# Fitting an antibody to a Streptomyces protein

The target is a Tat pathway signal sequence domain protein from Streptomyces. The site considered here spans several loops and neighboring strands, where hydrophobic side chains lie among polar and acidic ones.

Target sequence: MRKFTRRAAVAAVAATAALGFSAASASATSAVTWTVTPGGAFSADAANPTLSVPNADLFCDSSSAAGTLKTGSGNAGAGLGSINNLTFSGCSLAGISFSVDVSSPLSINAESVDPNNPNRVIGTISGITASISDADGLCTASFAGPGGGNATVTGYFDNSTHQLVVNGGNLQATEADCLGLINAGDSATFNAAYDTDPAQTITAD

The binder is an antibody Fv, starting from these sequences: VH: EVQLVESGGGLVQPGGSLRLSCATSGYTSRDYIIHWVRQAPGKGLEWVASIQFGKGITNYNQRFKGRFTISLDKSKRTAYLQMNSLRAEDTAVYYCASDKSLTLDYWGQGTLVTVSS VL: DIQMTQSPSSLSASVGDRVTITCRASQSLLYKGKNLLHWYQQKPGKAPKVLISYANKLQSGVPSRFSGSGSGTDFTLTISSLQPEDFATYYCQHRNILEFTFGQGTKVEIK

Backbone model:
């Protein structure tokens, strides 16, 4: 568990305190902690989430997440929240209806404030494995991280829209039997924007 | 309800070109496939090409590759079949069709293409 | 490429007759325990309509006198007691996600 709030403060302390370096303070004594308002139980919905592989897109009408976020100040970024239920509705690939099954629980992790947009908190969702299948089992695929471990998706929380946005990560197809549309080893990119309810804000302490 | 409407058929001379349109409506999903299927007079059905609405992936019956090109205007929800170097044997009713669970359940009314001097 | 051959090309039959149409594929259509073969009916001047999917699954609204059988390379459409509205052309089709092949059709005419 690491807290980083003081890069400039460590540098600023080092600039004025360069006159008084202390061997006992060689490392930063504080790491970034996070304030979540309101925190607690939340739901989140995304319209039109998409999973993309080189030769196909899986389009869904919607996705619903339910989980918890830590509340108040002083929270570590790692495990700042969890998603305990994640469902997808109205999914199709190549015009064929698909079901999607995703592991739970998933961890929500905050890492840093986006230096190019202070309304955004860069972070990840970790613990991901997933599988997809059409109703007749003609196209099936499994997704995980490199080496078959749990995957991590990347993105940001946007305080101006109160959305959890996912647009990157290390997801890849680990098994696939899908008539060549999805192949084992294919990189997969998940894109979604989840509207939090109640609306959440996540700020660095 | 899903609807497909073909247009652009007509009389064309051998060696000429023609572009057919398939206007689609009534889909609730962003992911569907539009197909062209033709039927020469007194003959059977022949699949020509398909295009995936989302990613725009095309697939062709090898017999027509190089002469026919399928394309899509997403904003108009309309697929096109560009037919070049037309021959008399290309005379047919051209249907557009779309899938429901690996069968072609949705069909348009067809548009007639006649290739004749 | 998979080729589909129907037999016969045409037949004449009377109302009440049992009609059998065959479809032969150049290679097996069995994939993950499913036969990727479908049957269509086309009446004159109309677009085709699906009768049977996956060799033997009757589509909603299709009369029970229609049935499909077979596996692998050899498939059969049967009409147990031909009705006046069944005089049409019937097509088998191999379909996967990326490929489509119709048989040449079988025309069923009134005797």
């Amino acid at each position: 568990m690491r807290k980083f709030t003081r890069r400039a403060a460590v540098a600023a302390v080092a600039a004025t305190a360069a006159l008084g370096f202390s061997a006992a303070s060689a490392s930063a004594t504080s790491a970034v902690t996070w304030t979540v308002t309101p925190g607690g139980a939340f739901s989140a919905d995304a319209a039109n989430p998409t999973l993309s592989v080189p030769n196909a897109d899986l389009f869904c009408d919607s996705s619903s997440a339910a989980g918890t976020l830590k509340t108040g100040s002083g929270n570590a970024g790692a495990g700042l929240g969890s998603i305990n239920n994640l469902t997808f509705s109205g999914c199709s690939l190549a015009g064929i209806s698909f079901s999607v099954d995703v592991s739970s629980p998933l961890s929500i992790n905050a890492e840093s404030v986006d230096p190019n947009n202070p309304n955004r908190v860069i972070g990840t969702i970790s613990g991901i494995t997933a599988s997809i299948s059409d109703a007749d089992g003609l196209c099936t695929a499994s997704f995980a991280g490199p080496g078959g471990g749990n995957a991590t998706v990347t993105g940001y929380f946007d305080n101006s829209t109160h959305q959890l946005v996912v647009n990157g990560g290390n997801l890849q197809a680990t098994e696939a039997d899908c008539l060549g549309l999805i192949n084992a080893g294919d990189s997969a990119t998940f894109n979604a924007a989840y509207d939090t309810d109640p609306a959440q804000t996540i700020t660095a302490d | 309800e899903v609807q497909l409407v073909e247009s652009g058929g007509g009389l064309v001379q051998p060696g000429g070109s023609l572009r057919l349109s398939c206007a689609t409506s009534g889909y609730t999903s962003r992911d569907y496939i539009i197909h062209w299927v033709r039927q020469a007079p007194g003959k059977g059905l022949e699949w020509v090409a398909s295009i995936q609405f989302g990613k725009g992936i095309t697939n062709y019956n090898q017999r027509f590759k190089g002469r026919f090109t399928i394309s899509l205007d997403k904003s108009k929800r309309t697929a096109y079949l560009q037919m070049n170097s037309l021959r008399a044997e290309d005379t047919a009713v051209y249907y557009c069709a779309s899938d429901k669970s690996l069968t072609l359940d949705y069909w348009g009314q067809g548009t007639l293409v006649t290739v004749s001097s | 490429d998979i080729q589909m051959t129907q037999s016969p090309s045409s037949l004449s039959a009377s109302v009440g007759d049992r009609v059998t149409i065959t479809c032969r594929a150049s290679q097996s259509l069995l994939y993950k325990g499913k036969n990727l073969l479908h049957w269509y009916q086309q009446k004159p001047g109309k677009a085709p309509k699906v009768l049977i999917s996956y060799a033997n699954k009757l589509q909603s609204g299709v009369p029970s006198r229609f049935s499909g059988s077979g596996s692998g390379t050899d498939f059969t459409l049967t009409i147990s007691s031909l009705q006046p509205e069944d005089f049409a052309t019937y097509y088998c089709q191999h379909r996967n996600i990326l490929e489509f092949t119709f048989g040449q059709g079988t025309k069923v005419e009134i005797k």

Numbering runs sequentially along each chain, and binder residues always carry a VH or VL label. Every structure and outcome here is predicted, and none is measured. Each variant is built on and compared with the incumbent, the best design so far.

## CDR-H2 and the light-chain tyrosines

VH I57T leaves the modelled interaction about the same. In CDR-H2, isoleucine rests against target Asn55, while threonine finds no lasting partner, so that contact seems dispensable. The starting design remains the incumbent.

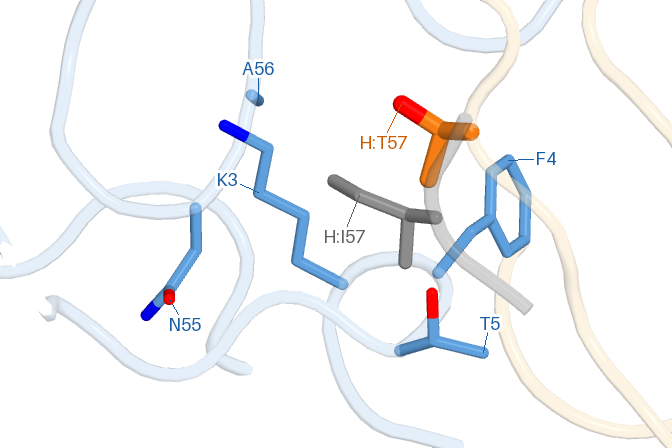
VH I57T near target Asn55 and Ala56, with the old side chain gray, the new one orange and target residues blue. These views use one predicted model apiece and draw its polar contacts as dashes; the discussion ignores those that don't recur across predictions.

VH I57V + VL Y31F makes little difference to the calculation and is set aside. Valine still reaches target Asn55. In CDR-L1, phenylalanine loses tyrosine's hydrogen bond to target Asp177 but lies against that residue, Leu138 and Leu179, suggesting that the ring matters more than its hydroxyl.

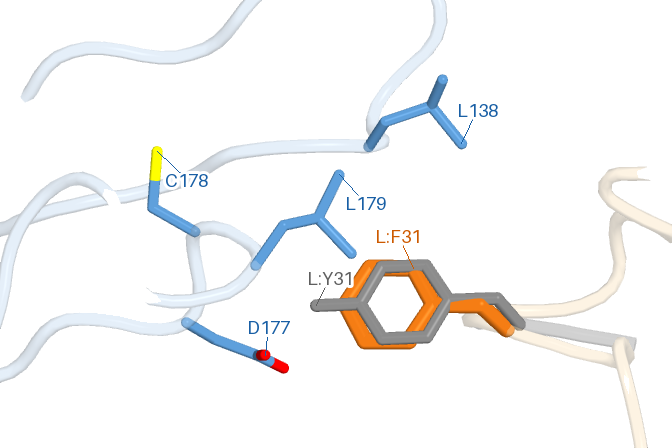
VL Y31F beside target Leu138, Asp177 and Leu179.

VL Y54F is about as likely to bind as the incumbent, by the model, and is not kept. Either ring at this CDR-L2 position meets target Asp136 and Leu138, so this hydroxyl also looks optional.

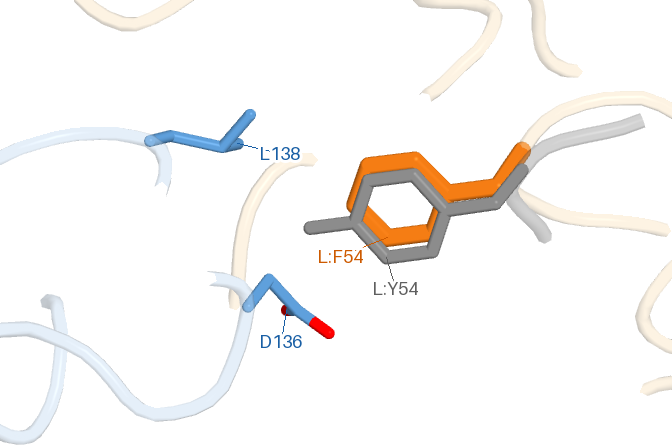
VL Y54F beside target Asp136 and Leu138.

## Around the target's aspartates

VL K32R + VL K57R is favored by the calculation and becomes the incumbent. In CDR-L1, VL Arg32 keeps lysine's hydrogen bond to target Thr140, trades backbone bonds to Leu138 and Asp177 for one to Gly137, and adds a salt bridge to Asp177. In CDR-L2, VL Arg57 forms a salt bridge to target Asp136, where lysine has no stable contact.

Arginine's long reach and flat, charged tip suit carboxylates, which plausibly explains the gain, though neither substitution can be credited alone.

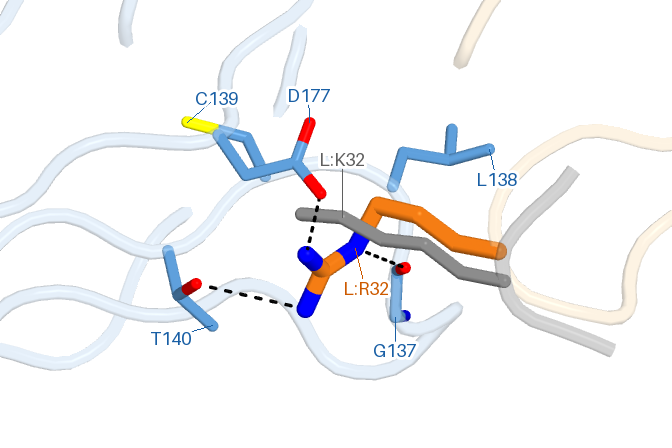
VL K32R among target Gly137, Leu138, Thr140 and Asp177.

With VH G54S, the modelled interaction gets stronger, and the substitution is carried forward. Glycine in CDR-H2 only grazes target Asp57 and Phe59, whereas serine hydrogen-bonds to the first and sits against the second. Filling this space probably helps, although contacts also shift elsewhere: VL Tyr54 gains a hydrogen bond to target Asp136 as VH Ser101 loses one.

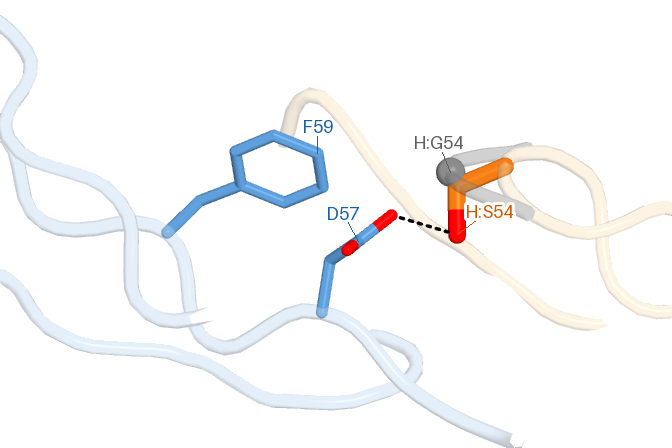
VH G54S beside target Asp57 and Phe59.

## The light chain and the target's leucines

VL Y31S + VL L98I is computed to be unfavorable and is dropped. Serine gives up tyrosine's packing against target Leu138 and Leu179, along with its hydrogen bonds. In CDR-L3, isoleucine loses leucine's contact with target Leu181 and only brushes Leu179. Poorer coverage of these leucines is a likely cause, and either substitution could be responsible.

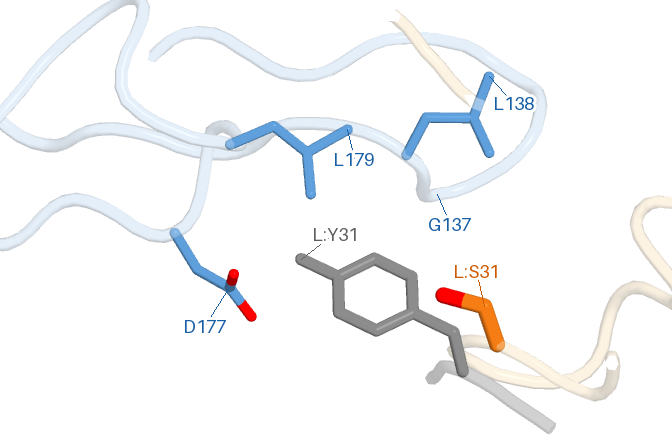
VL Y31S near target Leu138, Asp177 and Leu179.

VL L98Y is computed to be roughly neutral, so the incumbent stays. Tyrosine preserves the contact with target Leu181 and adds a hydrogen bond to the Asn55 backbone. Packing lost elsewhere, at target Ala94, Ile96 and Leu179, may offset that addition.

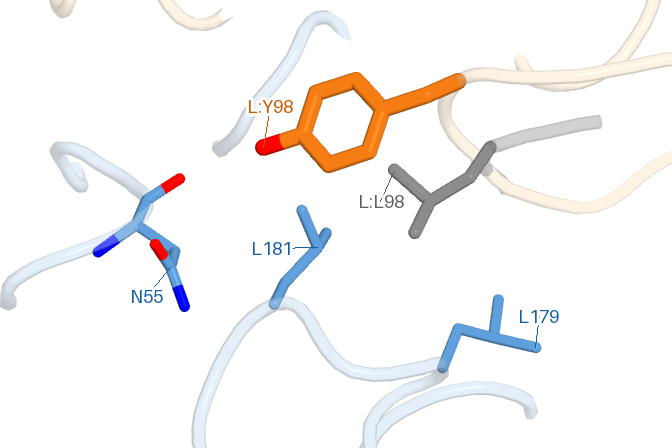
VL L98Y with target Asn55, Leu179 and Leu181.

## The heavy chain at target Phe59 and Ala94

The calculation is indifferent to VH S29I, which is not retained. Serine in CDR-H1 now only skims target Ser92 and Gly95. Isoleucine settles against Gly95, but that contact apparently adds little.

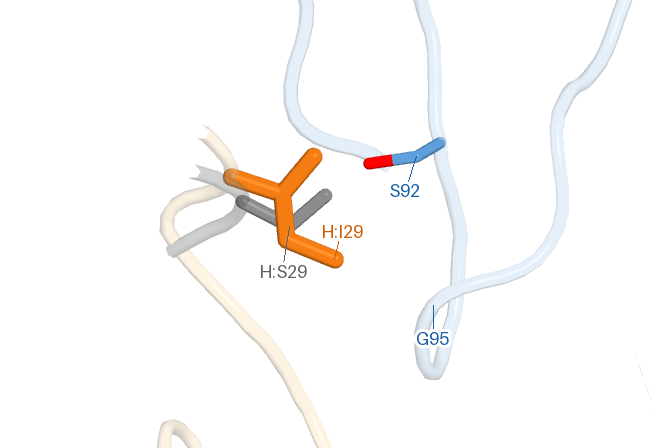
VH S29I near target Ser92 and Gly95.

VH D31V + VL R57K is less likely to bind, by the model, and is discarded. In CDR-H1, valine keeps aspartate's packing with target Phe59 and Ala94 and adds Leu93, but hydrogen bonds to the Ala94 and Gly95 backbone disappear. Returning to VL Lys57 removes the salt bridge to target Asp136. Either polar loss could account for the result.

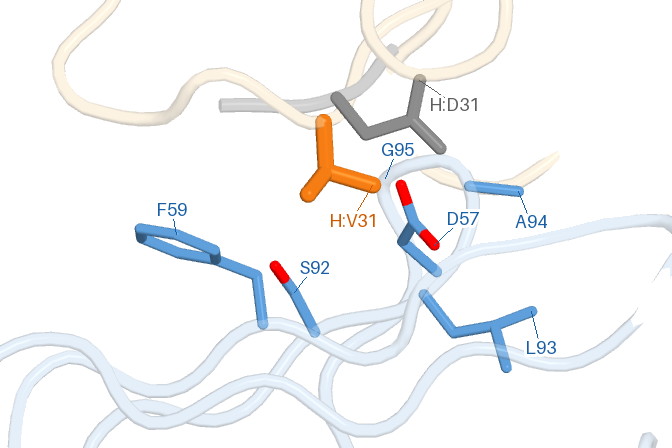
VH D31V among target Phe59, Leu93, Ala94 and Gly95.

VH Q52L + VH S54M is computed to be favorable and becomes the incumbent. Both lie in CDR-H2. Leucine rests on target Ala94, which glutamine scarcely reaches, while methionine stays against Phe59 without serine's hydrogen bond to Asp57.

Nonpolar side chains seem to suit this patch, though their separate contributions are unknown. Elsewhere, VL Lys34 gains a salt bridge to target Asp136, and VH Asp31 comes close to the like-charged target Asp57.

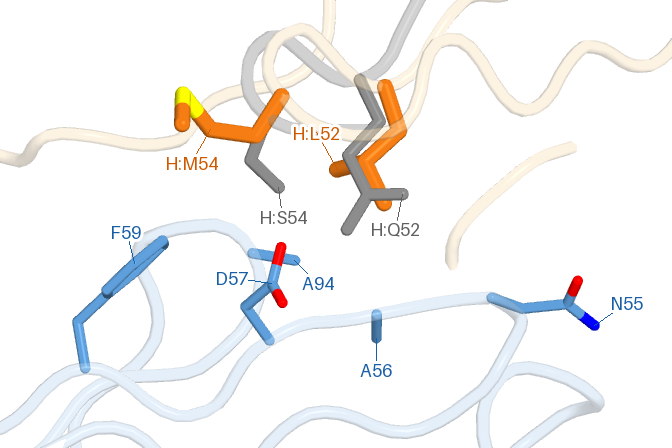
VH Q52L + VH S54M near target Asp57, Phe59 and Ala94.

The modelled interaction gets weaker with VH M54S + VH S101H, so neither is kept. Serine restores the hydrogen bond to target Asp57, while the VL Lys34 salt bridge disappears. At VH position 101 in CDR-H3, neither residue holds a target contact. Methionine may cover target Phe59 better than serine, but an indirect cost from histidine cannot be excluded.

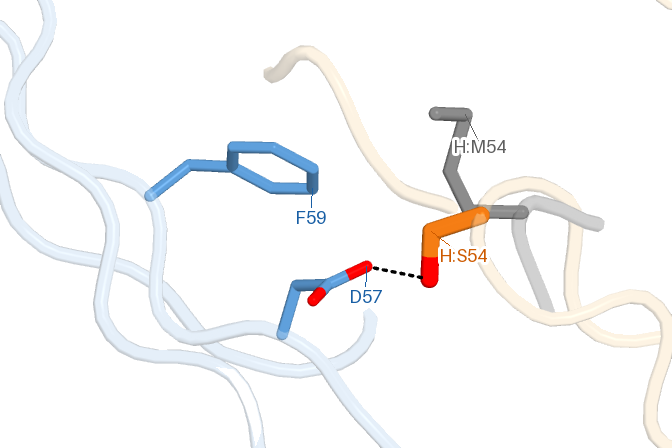
VH M54S beside target Asp57 and Phe59.

## CDR-H2 and CDR-L1

VH K55L + VL L36I is strongly disfavored by the calculation, and the incumbent stands. In CDR-H2, leucine preserves lysine's packing along target Asn55, Ala56 and Asp57 but cannot form its salt bridge to Asp57. In CDR-L1, both leucine and isoleucine touch target Leu138. The lost charge is the more obvious explanation, although isoleucine's different branching may also matter.

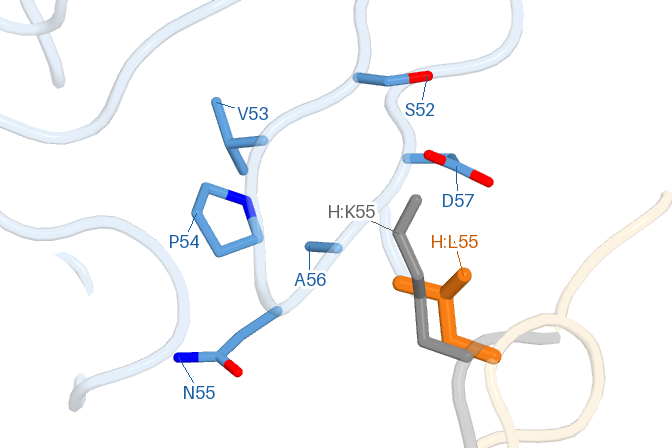
VH K55L alongside target Asn55, Ala56 and Asp57.

VH M54G + VL L36W is far less likely to bind, by the model, and is also dropped. Glycine abandons target Phe59. Tryptophan still meets target Leu138, but VL Tyr31 no longer lies against that residue, and VH Asp31 loses its packing with target Ala94. A gap on one side and crowding on the other could both contribute.

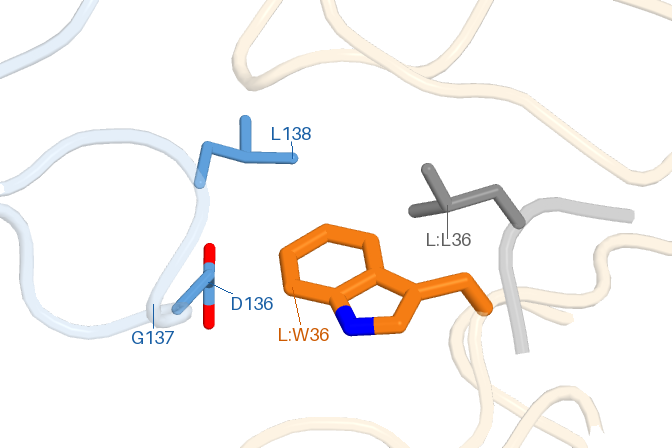
VL L36W beside target Asp136, Gly137 and Leu138.

## CDR-H1 and the light-chain loops

With VH Y32T + VL N96D, the modelled interaction is essentially unchanged, and the incumbent remains. Threonine in CDR-H1 gives up only a glancing contact with target Ala94. In CDR-L3, aspartate loosens asparagine's contact with target Leu179. New hydrogen bonds from VH Lys55 and VL Tyr31 to the target backbone may compensate.

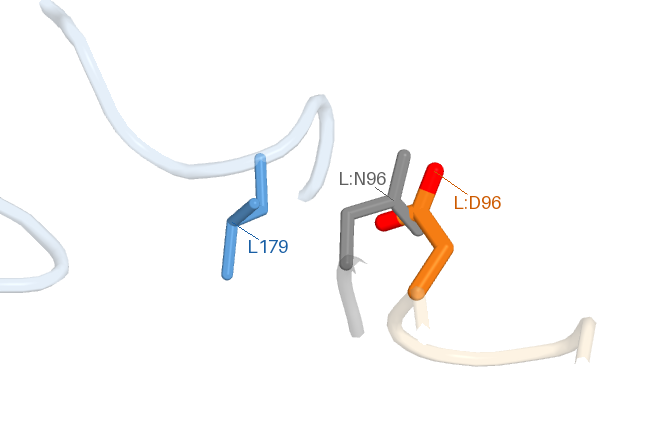
VL N96D next to target Leu179.

VH R30K + VH Y32D is disfavored by the calculation and left behind. In CDR-H1, lysine keeps arginine's contact with target Phe59 and hydrogen-bonds to Asn48, while aspartate grazes Gly95 instead of Ala94. These direct contacts do not explain the decline. Losses elsewhere might, including the packing of VH Asp31 against target Ala94.

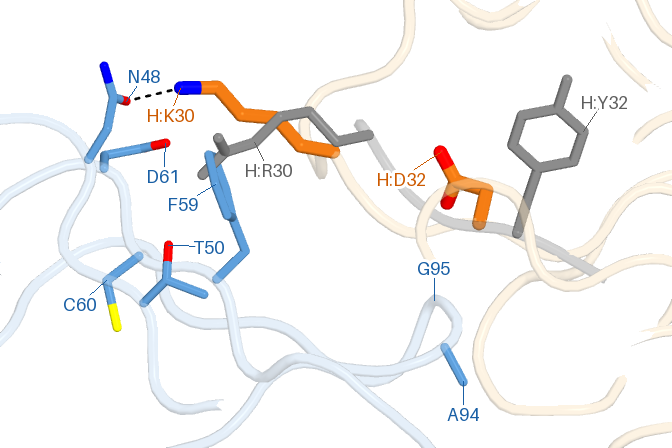
VH R30K + VH Y32D near target Asn48, Phe59, Ala94 and Gly95.

VL R32E makes the modelled interaction weaker and is not adopted. Arginine's salt bridge to target Asp177 and hydrogen bonds to Gly137 and Thr140 all vanish, and glutamate places a negative charge near Asp177. As a lone substitution, it is good evidence that the model prefers a positive charge here.

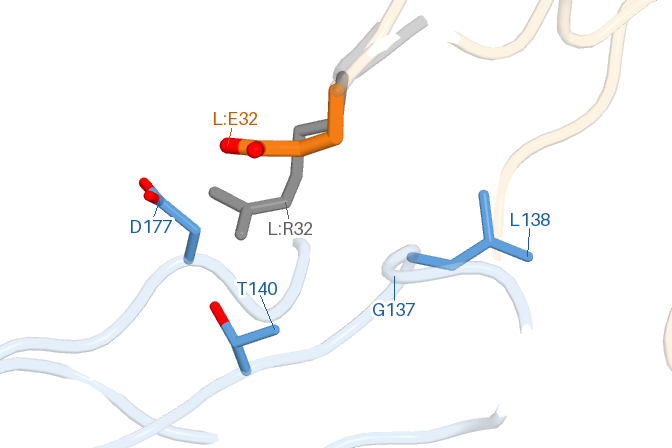
VL R32E among target Gly137, Thr140 and Asp177.

## The whole interface

The best design carries VH Q52L + VH G54M + VL K32R + VL K57R, with the methionine arriving by way of serine. By the model, it is far more likely to bind than the starting design, and its interface is predicted with confidence.

Final sequences: VH: EVQLVESGGGLVQPGGSLRLSCATSGYTSRDYIIHWVRQAPGKGLEWVASILFMKGITNYNQRFKGRFTISLDKSKRTAYLQMNSLRAEDTAVYYCASDKSLTLDYWGQGTLVTVSS VL: DIQMTQSPSSLSASVGDRVTITCRASQSLLYRGKNLLHWYQQKPGKAPKVLISYANRLQSGVPSRFSGSGSGTDFTLTISSLQPEDFATYYCQHRNILEFTFGQGTKVEIK

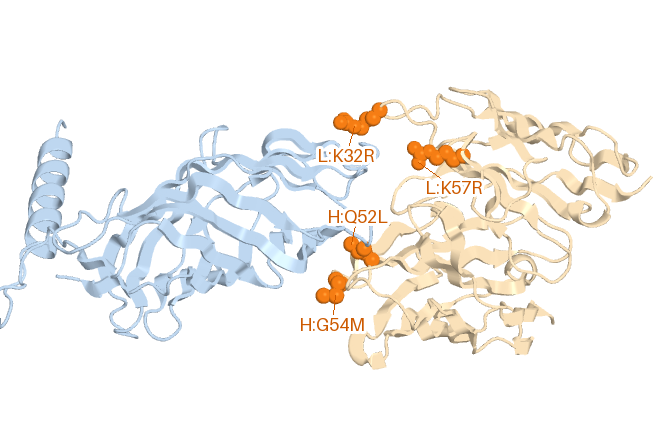
The final complex, with the target pale blue, the binder pale orange and side chains that differ from the start as orange spheres.

Against this target, the predictions favor hydrophobic contacts bordered by positive charges. VL Arg32 pairs with target Asp177, VL Arg57 and VL Lys34 with target Asp136, and VH Lys55 with target Asp57. VH Leu52 and VH Met54 supply nonpolar surface for target Ala94 and Phe59. An aromatic ring at VL position 31 covers target Leu138 and Leu179, supported by VL Leu36, while leucine or tyrosine at VL position 98 meets target Leu181.

The predictions argue against an acid at VL position 32. With less certainty, because the substitutions come in pairs, they also discourage removing the charge of VH Lys55, shrinking VH Met54 or VL Tyr31, enlarging VL Leu36, and sacrificing the hydrogen bonds from VH Asp31 to the target backbone. VH positions 29 and 57 tolerate the substitutions tried but offer no computed gain.